# A nanobody against Pseudomonas isopentenyl-diphosphate Delta-isomerase

This site on Pseudomonas isopentenyl-diphosphate Delta-isomerase posed a mixed chemical problem. Exposed backbone, aromatic rings and charged side chains lay close together, and a binder had to compensate each for the water it displaced. All structures and binding outcomes here were computed, not measured.

Target: MEETLILVDENDNETGSAQKLLIHQQGLRHRAFSIFIFDGQGRLLLQQRALGKYHSQGLWTNTCCGHPRLGEQIHTAAQRRLFEEMGLTCPLTKVASLLYREQVSNDLIEHEFDHLFVGTSDTQPVANPEEALAWAWLPLSDIPGRIAAEPDKYTIWFRKIFDTYTLTGLRAWQKIALAAPSTSHLGEPTEFKKIGG

Starting nanobody: EVQLLESGGGEVQPGGSLRLSCAASGFTLSDYQMSWYRQAPGKQREWVSVINSEGRTRYAESVKGRFTISRDNAKNTLYLQMSSLRAEDTAVYYCVRLNQSPELSDDEDDHYWGQGTLVTVKP

Predicted complex (target, then binder):
Amino acid sequence: MEETLILVDENDNETGSAQKLLIHQQGLRHRAFSIFIFDGQGRLLLQQRALGKYHSQGLWTNTCCGHPRLGEQIHTAAQRRLFEEMGLTCPLTKVASLLYREQVSNDLIEHEFDHLFVGTSDTQPVANPEEALAWAWLPLSDIPGRIAAEPDKYTIWFRKIFDTYTLTGLRAWQKIALAAPSTSHLGEPTEFKKIGG
Amino acid sequence: EVQLLESGGGEVQPGGSLRLSCAASGFTLSDYQMSWYRQAPGKQREWVSVINSEGRTRYAESVKGRFTISRDNAKNTLYLQMSSLRAEDTAVYYCVRLNQSPELSDDEDDHYWGQGTLVTVKP
Repeated sequence: MEETLILVDENDNETGSAQKLLIHQQGLRHRAFSIFIFDGQGRLLLQQRALGKYHSQGLWTNTCCGHPRLGEQIHTAAQRRLFEEMGLTCPLTKVASLLYREQVSNDLIEHEFDHLFVGTSDTQPVANPEEALAWAWLPLSDIPGRIAAEPDKYTIWFRKIFDTYTLTGLRAWQKIALAAPSTSHLGEPTEFKKIGG
Repeated sequence: EVQLLESGGGEVQPGGSLRLSCAASGFTLSDYQMSWYRQAPGKQREWVSVINSEGRTRYAESVKGRFTISRDNAKNTLYLQMSSLRAEDTAVYYCVRLNQSPELSDDEDDHYWGQGTLVTVKP
């Protein structure tokens, strides 16, 4: 399925659009988001990417990643994909942006202005098996050691995020997610009424 | 030893109903995300429905509104109630325990699959 993504400059100003495959073949910078869901016990929810993905198949990564549709607000897109992939609904707080460019296969490059969101959940995901093969809650403190021991099991961007922000940074994100009220700076979470279950 | 034993398959006319059962042993079924998959002759295996440890469910678009996944924790048994059956629902149906741990996820075969039960919808 050919999906059209939003092209951006290094400041996240929209510069155009292109088809998803072409973007990744040419390494064009595009808008994206990554979501990190924590529980109250210091664990991060990871997903294992489905084997039908065209790159990084079967690798473990953060809770959910995706791209906004044309004209879609980034926070709305993040909420939509969290539900579509993992069956979770919760308030999301933006904590950072990350500009990166990485080879993800022989022919494909991820070049993203990546909006990083955090949230909390004490409910279990109901993952869409077409998107995620599996999921697991892992203590944050275990993750750097697991990446170091078996880096090939984790996506390049998941490793880069831990390298960039470190365990200390992600613990700060967890505190932000746990302290966040239902009243986010993006307004009411009315999108919950539109998500089917 | 983990075992999944499907039953309840058979022949049915279009518009009919069947209830598939999956008796689980070697683990507590309600601790896991459980799923039904199906495979029609000559086609790839496809996902049908899933229920998580908390009882929340999802369905493939092709069966939404016609099939219901459920479980009986006391009997350690997963069910698929199928109604308004169509010819395209003809397939072998598999009960599946989905993997939930990175330590167990080295390969694509980390899920536990039952042997399957055949459902045939005939005109």

Numbering ran sequentially along each chain, without an antibody scheme. Each round mutated the parent, meaning the best design so far.

## CDR2 and the flank of CDR3

Round 1 combined R58→G and S105→I, and the predicted grip loosened. In the parent, CDR2's R58 hydrogen-bonded to the backbone of target F83, E84 and V126 and lay against V126, while CDR3's S105 had no stable partner. The variant could not be placed reliably. Removing the side chain at 58 was a plausible cause, though not an isolated one.

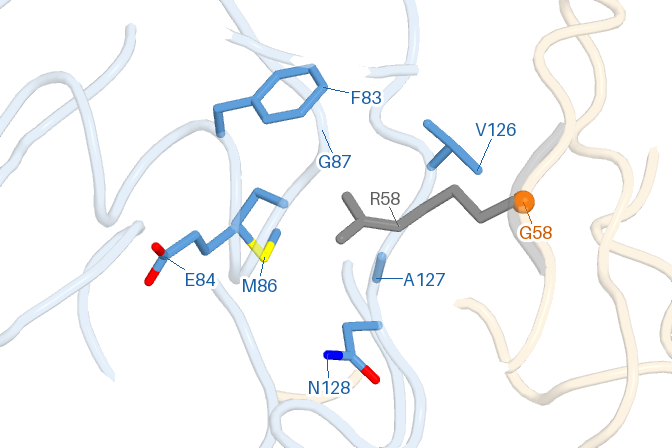
R58→G on the parent's pose near target F83, E84 and V126, with the old side chain gray, the new one orange and target residues blue. Dashes in these pictures mark polar contacts in a single prediction; the text follows the consensus of the predictions, so the two can differ.

Round 2, D109→P, was worth a look because it improved predicted binding. The CDR3 aspartate had made no lasting contact, whereas proline rested on target L133. Its nonpolar ring probably suited the leucine and may have stiffened the loop. The mutation was carried forward.

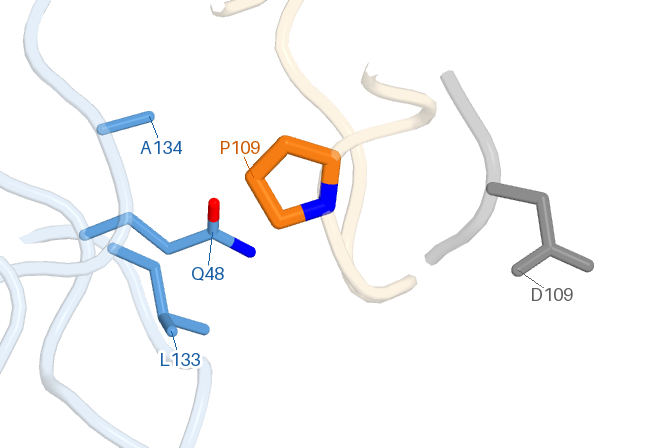
D109→P near target Q48, L133 and A134, with the old binder laid onto the new pose.

## CDR1 and CDR2 around target W135 and V126

Round 3, Q33→T, was scored as strongly reducing predicted affinity. CDR1's Q33 had leaned on target W135 in this parent, and the variant had no dependable pose. The shorter, branched threonine perhaps could not supply a contact that this arrangement relied on.

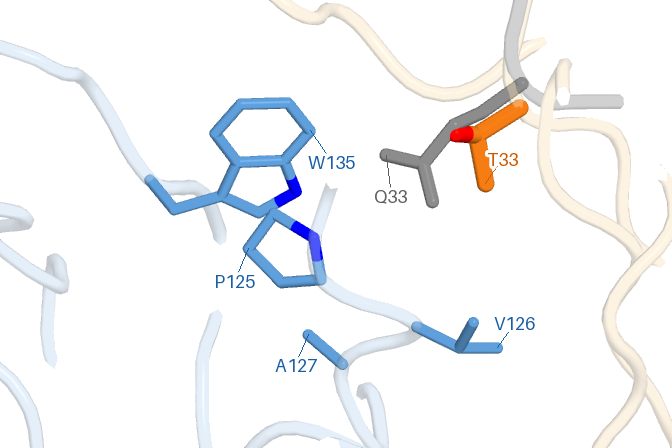
Q33→T beside target P125, V126, A127 and W135.

With R58→L in round 4, the binder was expected to track the parent closely. Leucine gave up arginine's backbone hydrogen bonds but sat against target F83, V126 and N128, so packing apparently paid for the lost polar contacts. The parent stayed unchanged.

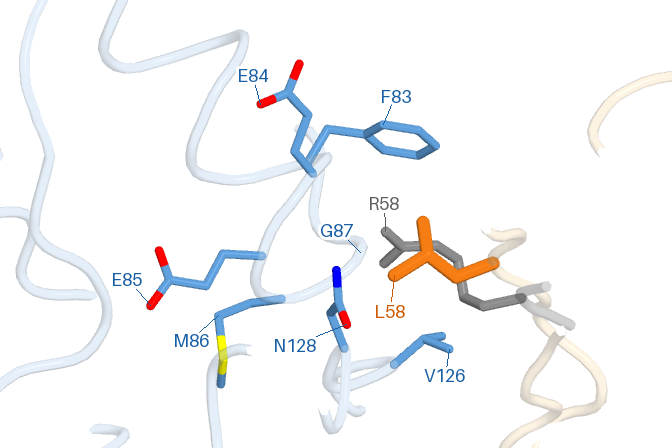
R58→L among target F83, E84, V126 and N128.

## CDR3 and the patch around target W60

Round 5 brought Q33→E, L104→I and S105→L, and the modelled grip loosened sharply. Besides Q33's contact with target W135, the parent had L104 against target W60, L138 and Y154, with its backbone bonded to K153, which binder S105 only grazed. No reliable pose emerged to show which change mattered.

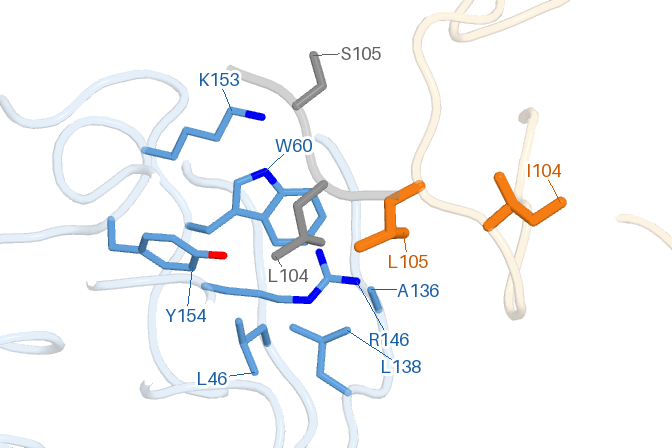
S105→L and L104→I on the parent's pose, near target W60, L138, K153 and Y154.

Round 6, T57→V with L104→G, merited attention for improving computed binding, and became the parent. Binder position 57 only brushed target V126 before and after. Glycine surrendered leucine's hydrophobic contacts. Elsewhere, binder R58 gained packing with target N128, while binder N52 and Q100 lost theirs with V126 and W135. These contacts did not explain the gain.

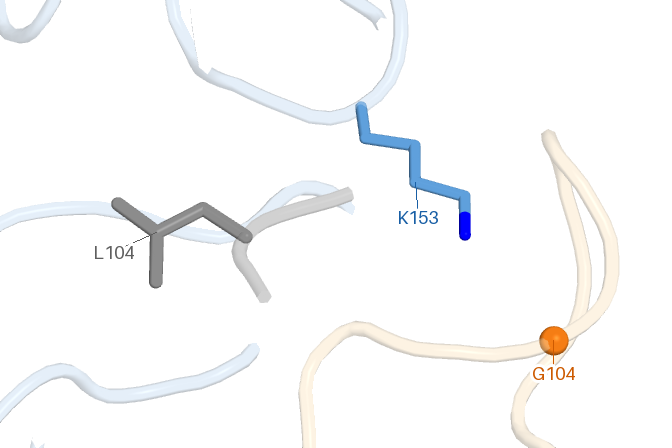
L104→G near target K153, with the old binder laid onto the new pose.

Round 7 combined N52→Y, R56→Y, P102→F and P109→T, and the prediction was strongly affinity-reducing. Binder N52 and R56 had bonded to target backbone at P125, G87 and Q124. Binder P102 had rested on target W60 and L138, and P109 on L51 and L133. Without a trustworthy pose, lost bonds could not be distinguished from crowding by the new rings.

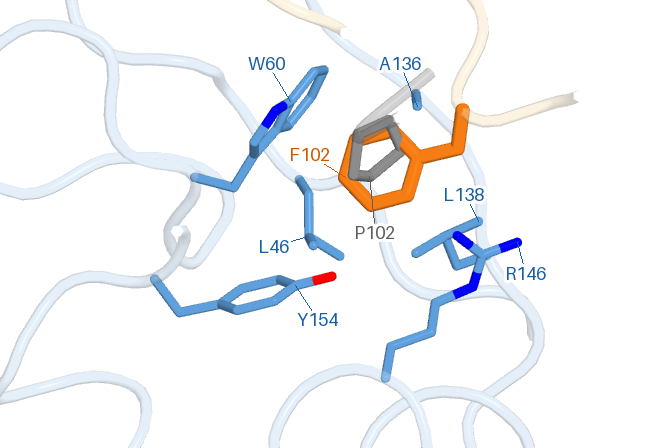
P102→F near target W60, A136, L138 and Y154.

Carrying E103→R and S105→P, the round 8 binder was predicted to underperform the parent. Its P105 settled against target W60, L138 and Y154, but R103 found no stable partner, and its Q33 let go of target W135. Binder E103 had lain near target R146 and K153, so reversing its charge may have outweighed the new packing.

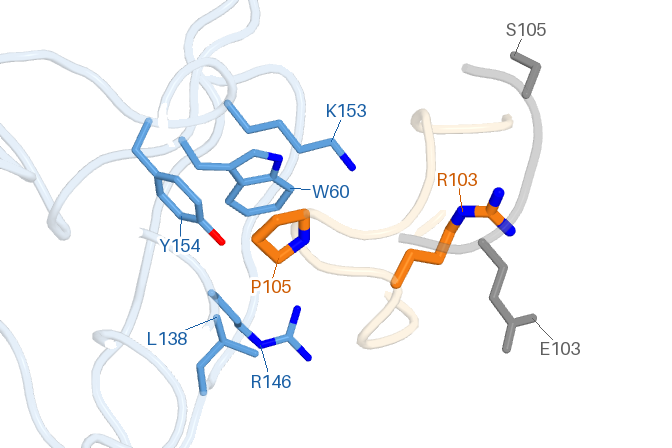
S105→P and E103→R near target W60, R146, K153 and Y154, with the old binder laid onto the new pose.

Round 9 paired P102→F with P109→S, and the computed grip loosened greatly. The prolines that had met target W60, L138, L51 and L133 were gone, and no convincing pose remained. As in round 7, bulk at 102 or lost packing at 109 could have been responsible.

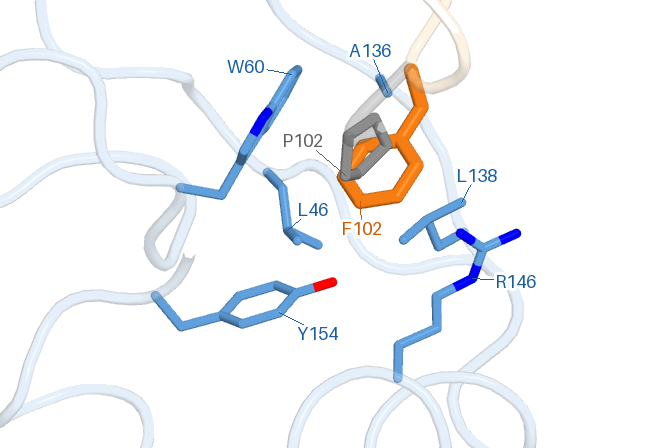
P102→F beside target L46, W60, L138 and Y154.

Round 10, P102→L with S105→P, deserved a look because predicted binding improved, and both were kept. The pose shifted. Binder L102 lay against target W60 and A134 and paired its backbone with W135, while P105 covered W60, L138 and Y154. Leucine has the backbone NH that proline lacks, which may have permitted that pairing. Binder Q100 also gained bonds to the backbone of target A132 and L133, while Q33 left W135.

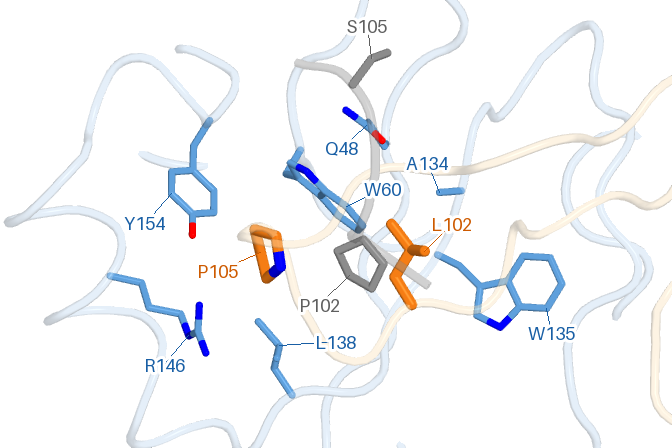
P102→L and S105→P near target W60, A134, W135 and Y154, with the old binder laid onto the new pose.

## The target's L133 to L138 strand and neighbouring loops

Round 11, R58→L with L98→K, was computed to be strongly affinity-reducing. Binder L58 packed as it had in round 4, while K98 lost leucine's faint contact with target P129. Because R58→L alone had been neutral earlier, suspicion fell on the new charge at the base of CDR3, although the contacts hardly explained so large a drop.

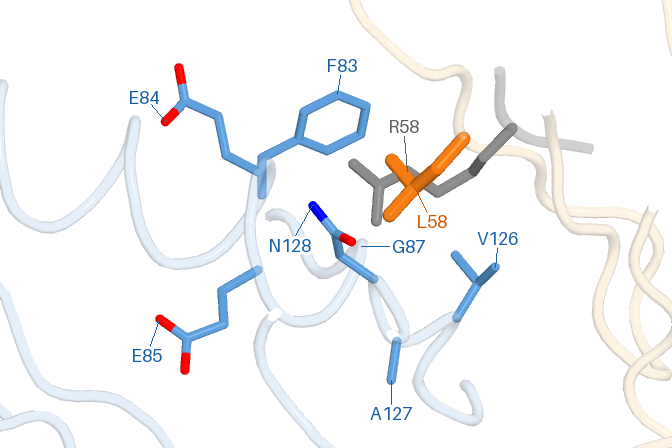
R58→L near target F83, V126 and N128.

With S101→R, P105→T, P109→Q and H111→P, the round 12 binder was expected to fall far behind the parent. In a shifted pose, T105 abandoned the target's W60 patch, R101 only skimmed W135, and P111 replaced position 109 against L133. Binder Q100 lost its bonds to target A132 and L133. New contacts from binder Q33 to target V126 and A127 apparently did not compensate.

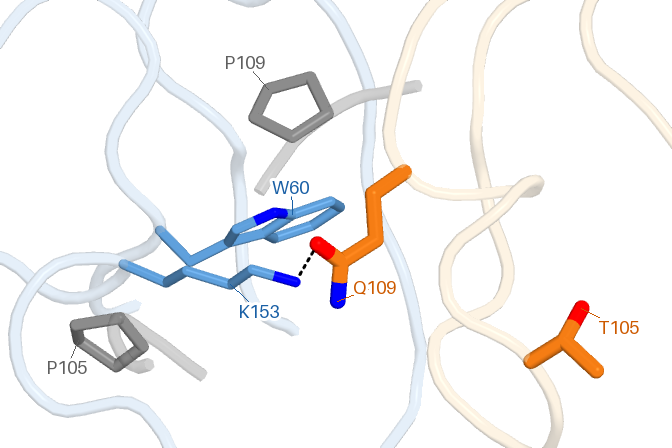
P105→T and P109→Q near target W60 and K153, with the old binder laid onto the new pose.

Round 13 introduced Q100→I and P105→W, and the predicted grip slackened severely, leaving no credible pose. Isoleucine could not reproduce glutamine's side-chain bonds to the backbone of target A132 and L133. Tryptophan was also much larger than the proline seated on target W60, L138 and Y154. Either could have hurt.

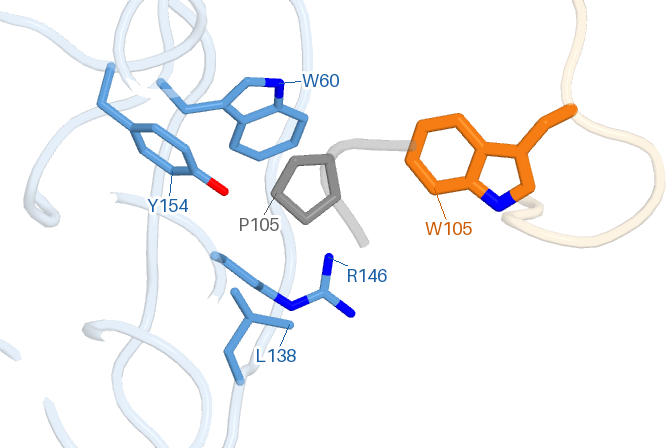
P105→W on the parent's pose, near target W60, L138, R146 and Y154.

Round 14, with R58→L, Q100→I and P105→W, was worth examining because it greatly impaired modelled binding. Binder L58 packed around target F83 and V126, and W105 did reach the W60 patch. However, I100 merely leaned on target W135 without glutamine's hydrogen bonds, and binder S101 and L102 lost their packing. The added hydrophobic bulk seemed to come at the expense of CDR3's fit along the strand.

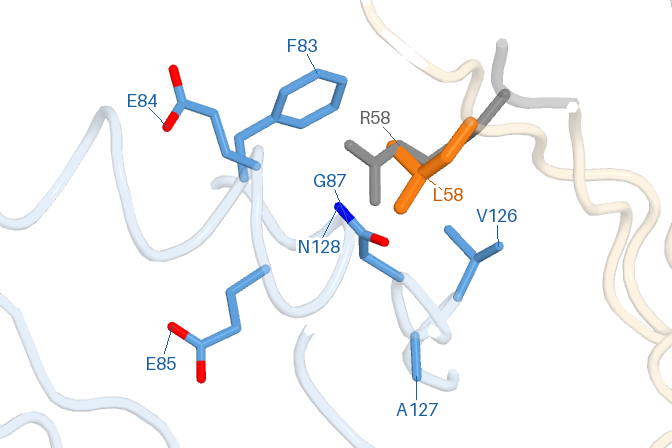
R58→L beside target F83, G87, V126 and N128.

## The target's T123 to E130 loop

Round 15 combined S53→T, R58→L and D110→K, was predicted to enhance affinity, and became the parent. Neither T53 nor K110 engaged the target steadily, and L58 again traded hydrogen bonds for packing. Binder N52 and E54 gained bonds to the backbone of target P125 and Q124, although Q100 lost its bond to L133. CDR2 may have seated better, but no single mutation could be credited.

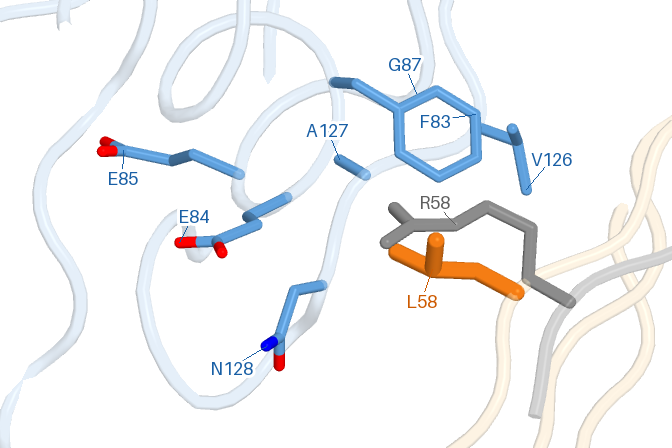
R58→L with target F83, E84, V126 and N128.

With Q33→T, N99→D, S101→G and H111→Y, the round 16 binder was expected to outbind the parent, and all were kept. T33 and D99 had no stable partners, G101 only brushed target W135, and Y111 grazed P129 and L133. The gain may have been indirect, since binder L58 added packing with target G87 and Q100 moved its bond from target A132 to A127. Unlike in round 3, Q33 was already nearly disengaged, which probably made threonine tolerable.

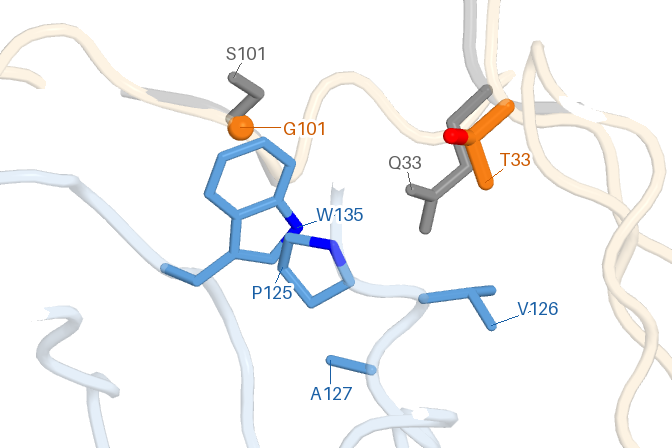
Q33→T and S101→G near target P125, V126, A127 and W135.

## The whole interface

The round 16 design was the best overall, with a confidently modelled interface and far better predicted binding than the start.

Final nanobody: EVQLLESGGGEVQPGGSLRLSCAASGFTLSDYTMSWYRQAPGKQREWVSVINTEGRVLYAESVKGRFTISRDNAKNTLYLQMSSLRAEDTAVYYCVRLDQGLEGPDDEPKYYWGQGTLVTVKP

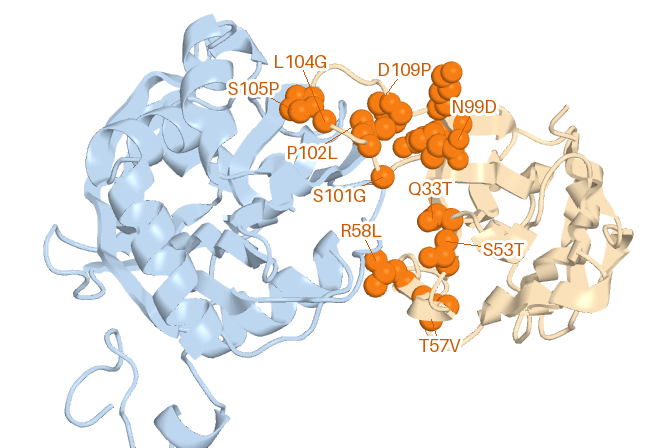
The final complex, with the target pale blue, the binder pale orange and side chains that differ from the start as orange spheres.

The predictions favored polar side chains facing exposed target backbone: binder N52, E54 and R56 against G87, Q124 and P125, and Q100 against A127 and W135. They favored moderate nonpolar groups elsewhere, with binder L58 on target F83 and V126 (where arginine also served), L102 on W60 and A134, P105 on W60, L138 and Y154, and P109 by L133 and A134. The binder's acidic D106 complemented target R146 and K153.

The changes to avoid, though seen only in combinations, were glycine at binder position 58, large aromatics at 102 or 105, positive charge at 98 or 103, and replacement of Q100 or P109. Shortening Q33 was disfavored while it still rested on target W135.